# Reshaping a nanobody's interface with a tail assembly chaperone

A helical glutamate stands out among the alanines and leucines of a mostly helical site on our target, a tail assembly chaperone from Sphingomonadales. The binder is a 117-residue nanobody. All structures and binding changes here are computed predictions, not observations.

Target sequence: MDIGNLGKKIDLNPGTWIEDVPDMEGVRFLVRSTNFKPFKIASAGLARRSGKKLRTDAGVVNFAVTMGSALAEHILLDWDGVTENGKPLKYDAKKALALLTADDDFGIGDAYRRAVEWAGDQVAERIAETAEEAAGN

Starting nanobody: QVQLQESGGGLVQAGGSLRLSCKASGIIFSEFIMTWYRQAPGKERELVALITSQGLESTVDSVKGRFTISRDNVQNTVYLEMNNLKPEDTAVYYCNALDIEDFDDYWGQGTQVTVSS

Predicted complex (target, then binder):
């Protein structure tokens, strides 16, 4: 028995497994809805900043860091079917953060940021559909 | 007024270690994403490591297993523990504090790290 598993906190927002991720055959994500309030707050801040560009001698705020961190912190909870060098890559929150914040110019990090956000949007849509069906009955 | 002050840089032989510090003032430190960037001469600034407001941390592949980022929310300080240093780690290292709420960020002045062969 692994003692580390006995102390798990109750998660009031446990997420939903989303399959059939576009362009990622065999991958599925456990994600929260993109309507999850901490993520909406972070997304609103990003939207305000994209309409206001700041440049300094030290540099410009990196989108991979901002959006990738918000997704890693608030949306992505687990994955299945992800590989690294042909080998299965077990979900780890630090590895997910590294992947989602990778600044790789349309590389694997960018693909995963888009896919995780898309998956969270599917959860939001499913919750809305379920609520409509329950009310319709 | 936000101020970030890096320290701990210097000259070190390859294989050596350094610990960088970045002390912040004028922010609610625990609500910021803290990052370390570096810039070698003639190169673009690159991300090295980051630590979220919830304490989740990550380092880039080139320094994985050698560098560790941590934060002390009581001392308003982020650290970069740098081990097994290589000449390619030579750069000016910059601290960045990013406000999650409005994505405004702040930069330190940088600290030089020089790794000799």
């Amino acid at each position: 028995m692994d003692i580390g598993n006995l102390g798990k906190k109750i998660d009031l927002n446990p997420g939903t497994w989303i399959e059939d991720v576009p362009d990622m055959e065999g991958v599925r994500f456990l994600v929260r809805s993109t309507n999850f309030k901490p993520f909406k707050i972070a997304s609103a801040g990003l939207a305000r900043r994209s309409g206001k560009k700041l440049r300094t001698d030290a540099g410009v705020v990196n989108f991979a860091v901002t959006m990738g961190s918000a997704l890693a912190e608030h949306i992505l909870l687990d994955w299945d079917g992800v590989t690294e060098n042909g080998k299965p890559l077990k979900y780890d929150a630090k590895k997910a953060l590294a992947l989602l914040t990778a600044d790789d110019d349309f590389g694997i990090g960018d693909a995963y940021r888009r896919a995780v956000e898309w998956a969270g949007d599917q959860v939001a849509e499913r919750i809305a559909e379920t609520a409509e069906e329950a009310a319709g009955n | 007024q936000v101020q970030l002050q890096e320290s701990g840089g210097g000259l070190v032989q390859a294989g050596g270690s350094l610990r960088l510090s970045c002390k912040a003032s004028g922010i609610i430190f625990s609500e910021f994403i803290m990052t370390w960037y570096r810039q070698a001469p003639g190169k673009e600034r690159e991300l090295v490591a980051l630590i979220t407001s919830q304490g989740l941390e990550s380092t880039v592949d080139s320094v994985k297993g050698r560098f560790t980022i941590s934060r002390d929310n009581v001392q308003n300080t982020v650290y970069l523990e740098m081990n097994n240093l290589k000449p390619e780690d030579t750069a000016v290292y910059y601290c960045n504090a990013l406000d999650i709420e409005d994505f405004d960020d702040y930069w330190g002045q940088g600290t030089q790290v020089t790794v000799s062969s």

Numbering is sequential along each chain, not by an antibody scheme. Initially, the binder's CDR2 loop lies against target Glu73, Lys94 and Leu97, while CDR3 meets target Leu46, Arg49 and Thr66. Each candidate is built from and compared with the parent sequence, the best design so far.

## p.Ile100Pro

Would p.Ile100Pro make a stronger or a weaker candidate? Far stronger, the prediction says, and it becomes the parent sequence.

In CDR3, Ile100 only grazes target Ala42, and proline just brushes Ala42, Gly45 and Thr66. The pose shifts, however: binder Ile33 and Leu50 reach target Val65, Leu98 trades target Thr66 for Asn62, and Phe103 gives up target Ala42 and a backbone hydrogen bond to Arg49. Proline's rigid ring may help by shaping the loop.

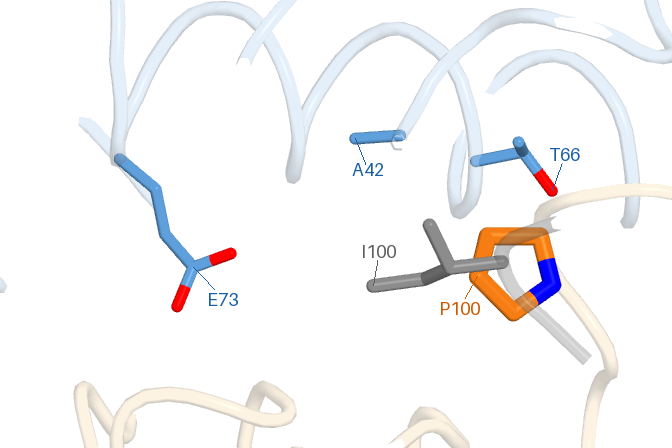
The p.Ile100Pro site, with the old side chain gray, the new one orange, and target Ala42, Thr66 and Glu73 blue. Only one of the repeated predictions is pictured each time, with dashes for its possible hydrogen bonds; the description keeps to bonds found in a majority of the models.

## p.Ser58Ile/p.Asp105Asn

Does p.Ser58Ile/p.Asp105Asn outperform the parent sequence? No, it is predicted to underperform badly and is dropped.

Binder Ser58 rests against target Leu97 and Ala98, while Asp105 hydrogen-bonds to target Asn62. The candidate cannot be placed reliably. Isoleucine may crowd CDR2, but either mutation could be responsible.

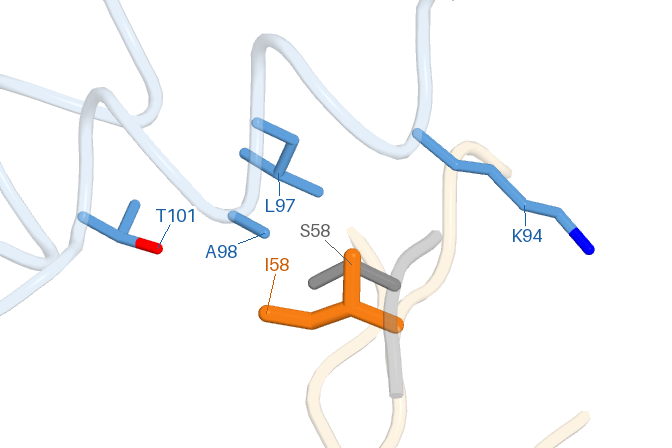
The p.Ser58Ile site with target Lys94, Leu97, Ala98 and Thr101.

## p.Thr52Arg

Would adopting p.Thr52Arg improve our hit? No, it is a large predicted setback, so threonine stays.

In CDR2, Thr52 hydrogen-bonds to target Glu73 and sits against Leu97. Arginine might seem a natural partner for glutamate, yet no dependable pose emerges. Its long side chain probably cannot reproduce threonine's compact fit.

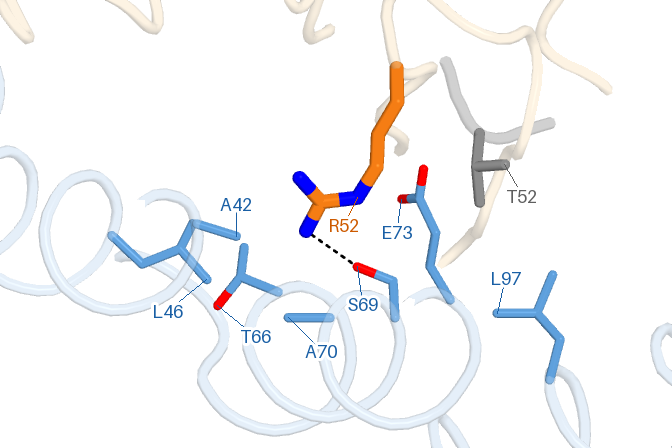
The p.Thr52Arg site with target residues including Ser69, Glu73 and Leu97.

## p.Leu56Trp

Is p.Leu56Trp neutral for binding? No, it is computed to be highly detrimental and is discarded.

Leu56 in CDR2 nestles against target Ala93, Lys94 and Leu97. With tryptophan the binder's placement becomes uncertain, suggesting that this patch needs a particular shape as well as a hydrophobic partner.

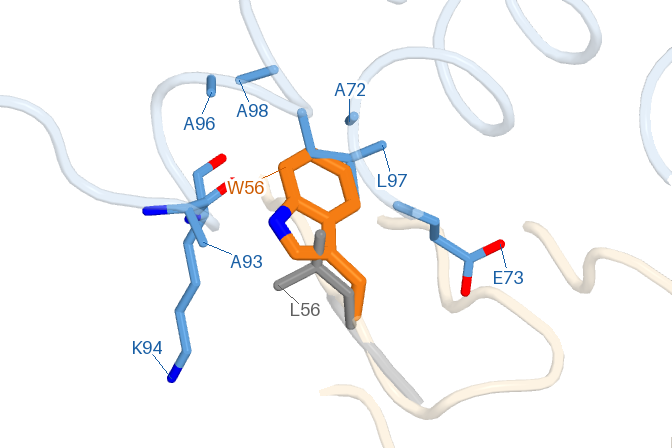
The p.Leu56Trp variant laid onto the earlier pose, near target Ala93, Lys94 and Leu97.

## p.Ile33Phe/p.Leu56Met

What happens when the binder carries p.Ile33Phe/p.Leu56Met? Predicted binding deteriorates sharply, and the parent sequence stands.

The nanobody adopts a different pose. CDR1 residue 33 moves from target Val65 to Ala98, and residue 56 exchanges target Ala93 and Lys94 for Met1 and Ser69, keeping Leu97. Both replacements are hydrophobic, so altered shape at either position is a plausible cause.

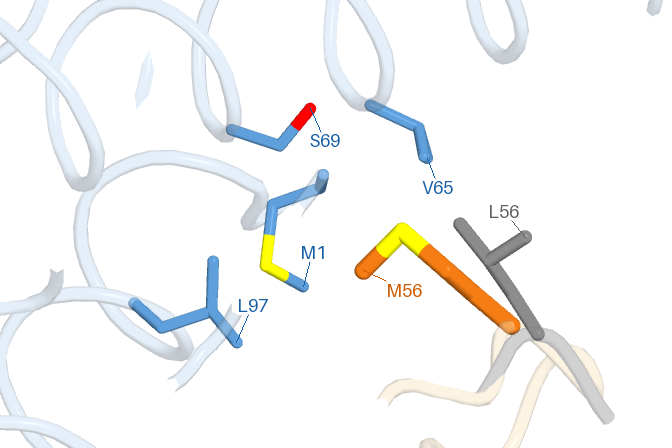
The p.Leu56Met site, with the old binder laid onto the new pose, near target Met1, Val65, Ser69 and Leu97.

## p.Leu50Ile/p.Leu98Phe

If we introduce p.Leu50Ile/p.Leu98Phe, should we expect improvement? No, expect a steep decline; both leucines stay.

Binder Leu50 touches target Val65, Leu97 and Thr101, and binder Leu98 touches target Asn62 and Val65. Earlier branching or an aromatic ring could disturb this shared packing, though there is no trustworthy pose to check.

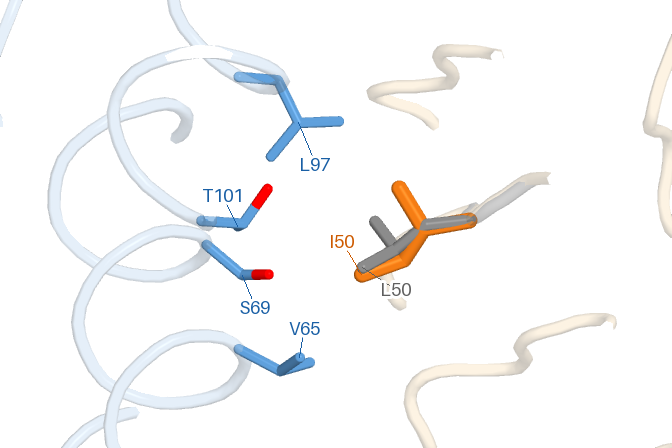
The p.Leu50Ile site, laid onto the earlier pose, with target Val65, Ser69, Leu97 and Thr101.

## p.Asp102Ser/p.Phe103Ile

Would p.Asp102Ser/p.Phe103Ile be a stronger or a weaker candidate? Stronger, by prediction, and both mutations are carried forward.

In CDR3, Ser102 loses aspartate's backbone hydrogen bonds to target Arg49 and Lys53, while binder Glu101 gains one to Arg49. Ile103 keeps target Leu46 and Thr66, trades Gly59 and Phe63 for Gly45 and Arg49, and moves its backbone bond from Lys53 to Asn62. A smaller aliphatic group may fit better between these helices, although neither mutation is tested alone.

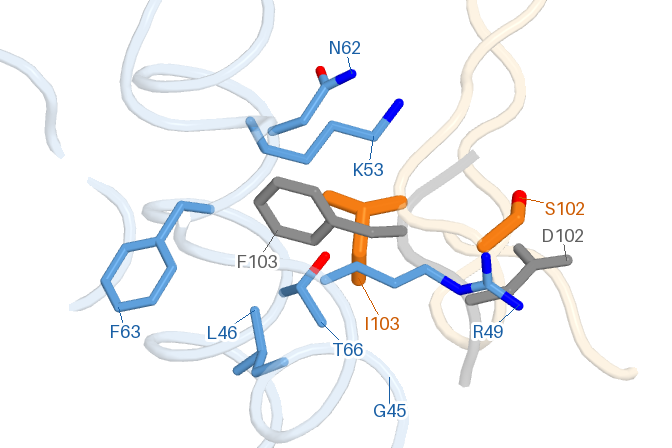
The p.Asp102Ser/p.Phe103Ile sites with target residues including Leu46, Arg49, Lys53 and Asn62.

## p.Gln54Lys/p.Glu57Asp

Does p.Gln54Lys/p.Glu57Asp outperform the parent sequence? No, they are predicted to perform alike, so neither mutation is kept.

In CDR2, Lys54 leans on target Glu73 as glutamine does, without adding a salt bridge. Asp57, shorter but still acidic, preserves the salt bridge to target Lys94.

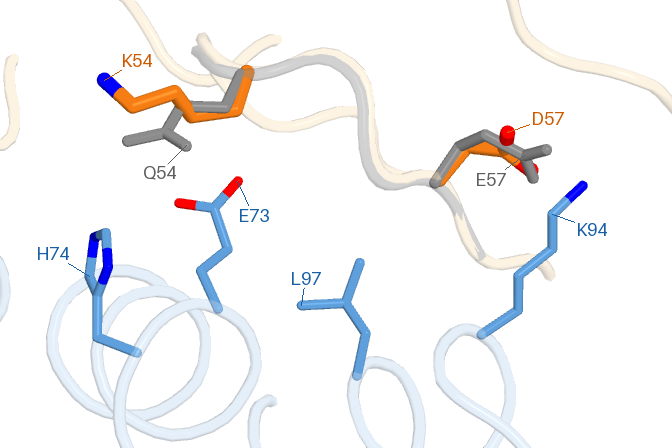
The p.Gln54Lys/p.Glu57Asp sites with target Glu73, His74, Lys94 and Leu97.

## p.Ser58Thr/p.Glu101Met

Would switching to p.Ser58Thr/p.Glu101Met improve our hit? No, it is modelled as a lateral change and is not adopted.

Thr58 adds a hydrogen bond to the backbone of target Lys94. Met101 only skims the target, forfeiting glutamate's salt bridge to Arg48 and backbone bond to Arg49. Binder Ser102 picks up a backbone bond to that arginine, while Ile103 leaves target Lys53. Gains and losses may cancel.

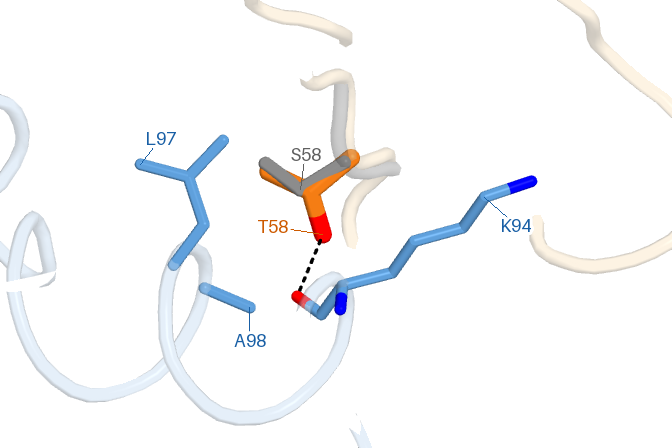
The p.Ser58Thr site with target Lys94, Leu97 and Ala98.

## p.Ser58Thr/p.Asp105Ser

Is p.Ser58Thr/p.Asp105Ser a neutral change? No, it is predicted to be beneficial and becomes the parent sequence.

Thr58 again bonds to the target's Lys94 backbone while resting on Leu97 and Ala98, this time with binder Glu101 intact. Ser105 hydrogen-bonds to target Asn62, which the parent's aspartate merely contacts. Binder Ser102 gains a backbone bond to target Lys53, though Leu56 and Ile103 lose packing against target Lys94 and Lys53, respectively. The new bonds plausibly outweigh those losses, but neither mutation can claim sole credit.

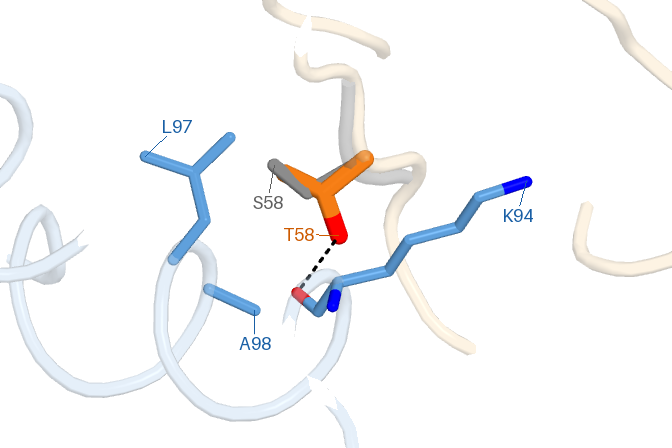
Target Lys94, Leu97 and Ala98 around p.Ser58Thr.

## p.Leu56Ser/p.Leu98Phe

What happens to binding with p.Leu56Ser/p.Leu98Phe? It is expected to deteriorate greatly, and the candidate is set aside.

No reliable pose is found. Serine would remove the nonpolar surface that binder Leu56 offers target Ala93 and Leu97, while Phe98 might crowd target Asn62 and Val65.

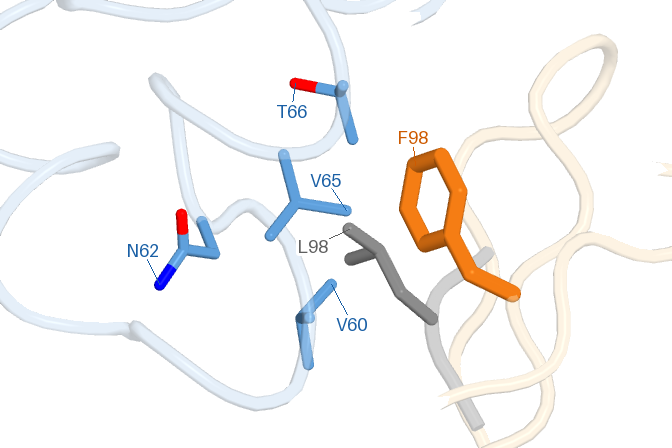
The p.Leu98Phe site with target Val60, Asn62, Val65 and Thr66.

## p.Leu50Arg/p.Ile103Val

Should we expect p.Leu50Arg/p.Ile103Val to improve the binder? No, expect no meaningful change; the parent sequence stays.

Arg50 loses target Leu97 but keeps Val65 and Thr101, hydrogen-bonding to the latter. Val103 holds on to target Asn62 but no longer reaches Gly45, Leu46 or Thr66. The new bond, plus contact between binder Leu56 and target Ala72, may offset the lost packing.

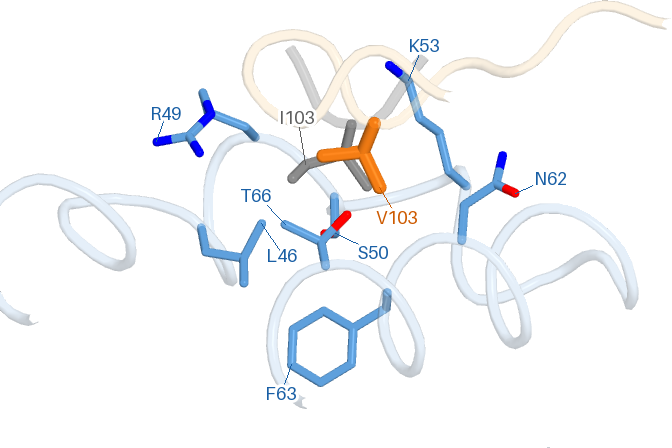
The p.Ile103Val site with target residues including Leu46, Asn62 and Thr66.

## p.Pro100Lys/p.Ile103Phe

Would p.Pro100Lys/p.Ile103Phe bind more strongly or more weakly? More weakly, by prediction, so it is dropped.

Lys100, like proline, hardly meets the target. Phe103 keeps the backbone bond to target Asn62 and lies against Leu46, Arg49, Phe63 and Thr66. These contacts do not clearly explain the decline; lost loop rigidity or extra bulk may contribute.

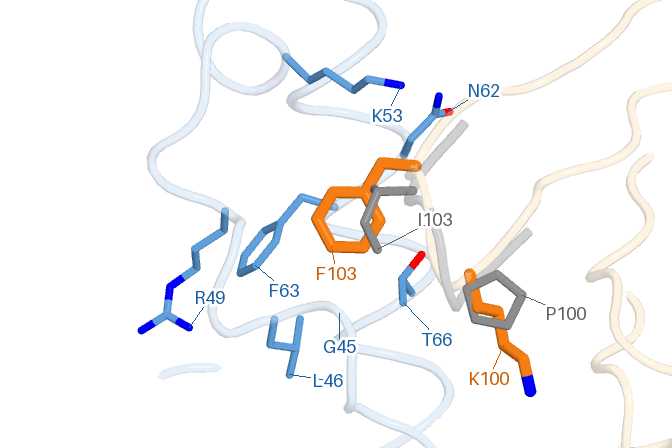
The p.Pro100Lys/p.Ile103Phe sites with target residues including Gly45, Leu46, Phe63 and Thr66.

## p.Thr52Ser/p.Leu98Phe

Does p.Thr52Ser/p.Leu98Phe outperform the parent sequence? No, its computed binding falls far short, and it is discarded.

Its placement is unresolved. Serine retains a hydroxyl but lacks the methyl that may help binder Thr52 fit against target Glu73 and Leu97. Phe98 is also suspect, since every candidate carrying it fares poorly, though it never appears alone.

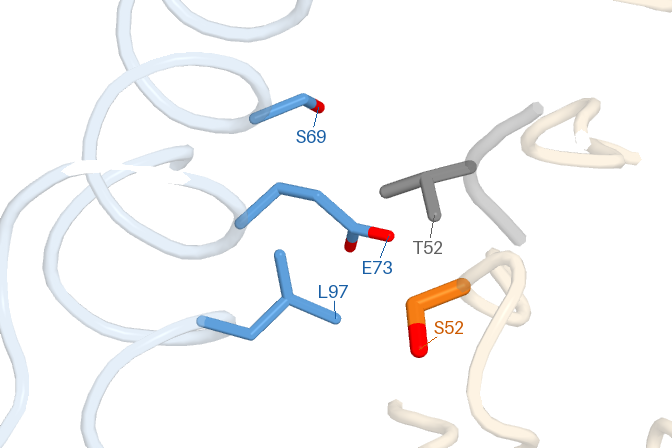
The p.Thr52Ser site with target Ser69, Glu73 and Leu97.

## p.Thr52Lys/p.Ile103Phe

Would moving to p.Thr52Lys/p.Ile103Phe improve our hit? No, a major setback is predicted, and the parent sequence remains.

No convincing pose emerges. Lysine, like arginine, may be too long to replace threonine beside target Glu73. Phenylalanine could add to the cost by altering the fit against target Leu46 and Asn62.

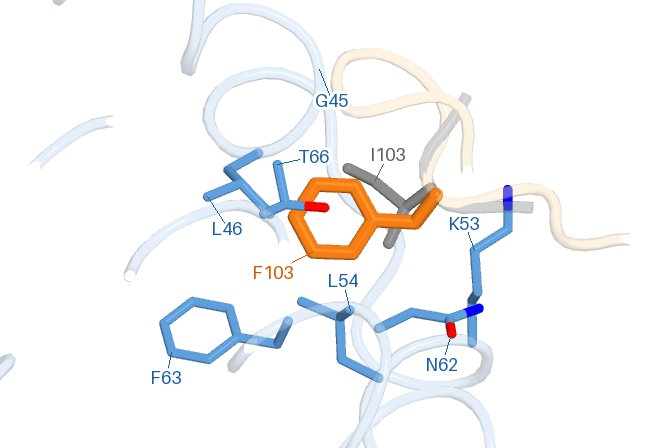
The p.Ile103Phe site, laid onto the earlier pose, near target Leu46, Asn62, Phe63 and Thr66.

## What the predictions favor

The best design carries p.Ser58Thr/p.Ile100Pro/p.Asp102Ser/p.Phe103Ile/p.Asp105Ser. It has a confidently modelled interface and far better predicted binding than the start.

Final sequence: QVQLQESGGGLVQAGGSLRLSCKASGIIFSEFIMTWYRQAPGKERELVALITSQGLETTVDSVKGRFTISRDNVQNTVYLEMNNLKPEDTAVYYCNALDPESIDSYWGQGTQVTVSS

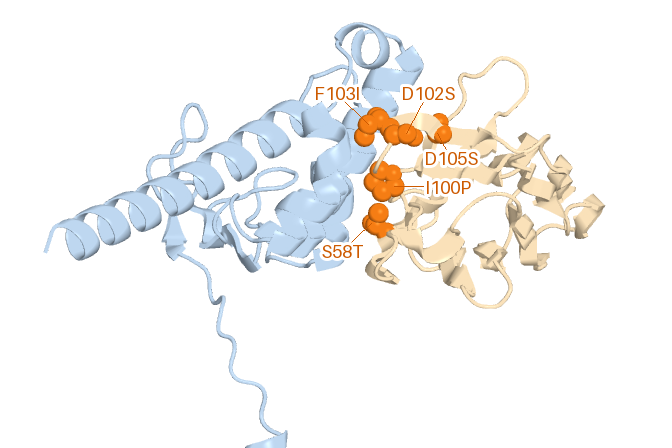
The final complex, with the target pale blue, the binder pale orange and the mutated side chains as orange spheres.

In CDR2, the predictions favor compact hydrogen-bonding residues beside aliphatic ones: Thr52 at target Glu73, Thr58 at the target's Lys94 backbone, and Leu56 on target Ala93 and Leu97. Either acidic residue at position 57 pairs with target Lys94. Binder Ile33, Leu50 and Leu98 cover target Val65.

In CDR3, they favor proline at 100, the only gain traced to a single mutation. The preferred loop also has a modest aliphatic residue at 103, serines at 102 and 105 facing target Lys53 and Asn62, and acidic residues at 101 and 104 for target Arg48 and Lys53.

They argue against long basic side chains at binder position 52 and tryptophan at 56. On the less certain evidence of paired mutations, they also discourage other replacements of Leu56, isoleucine at 58, and phenylalanine at 33, 98 or 103.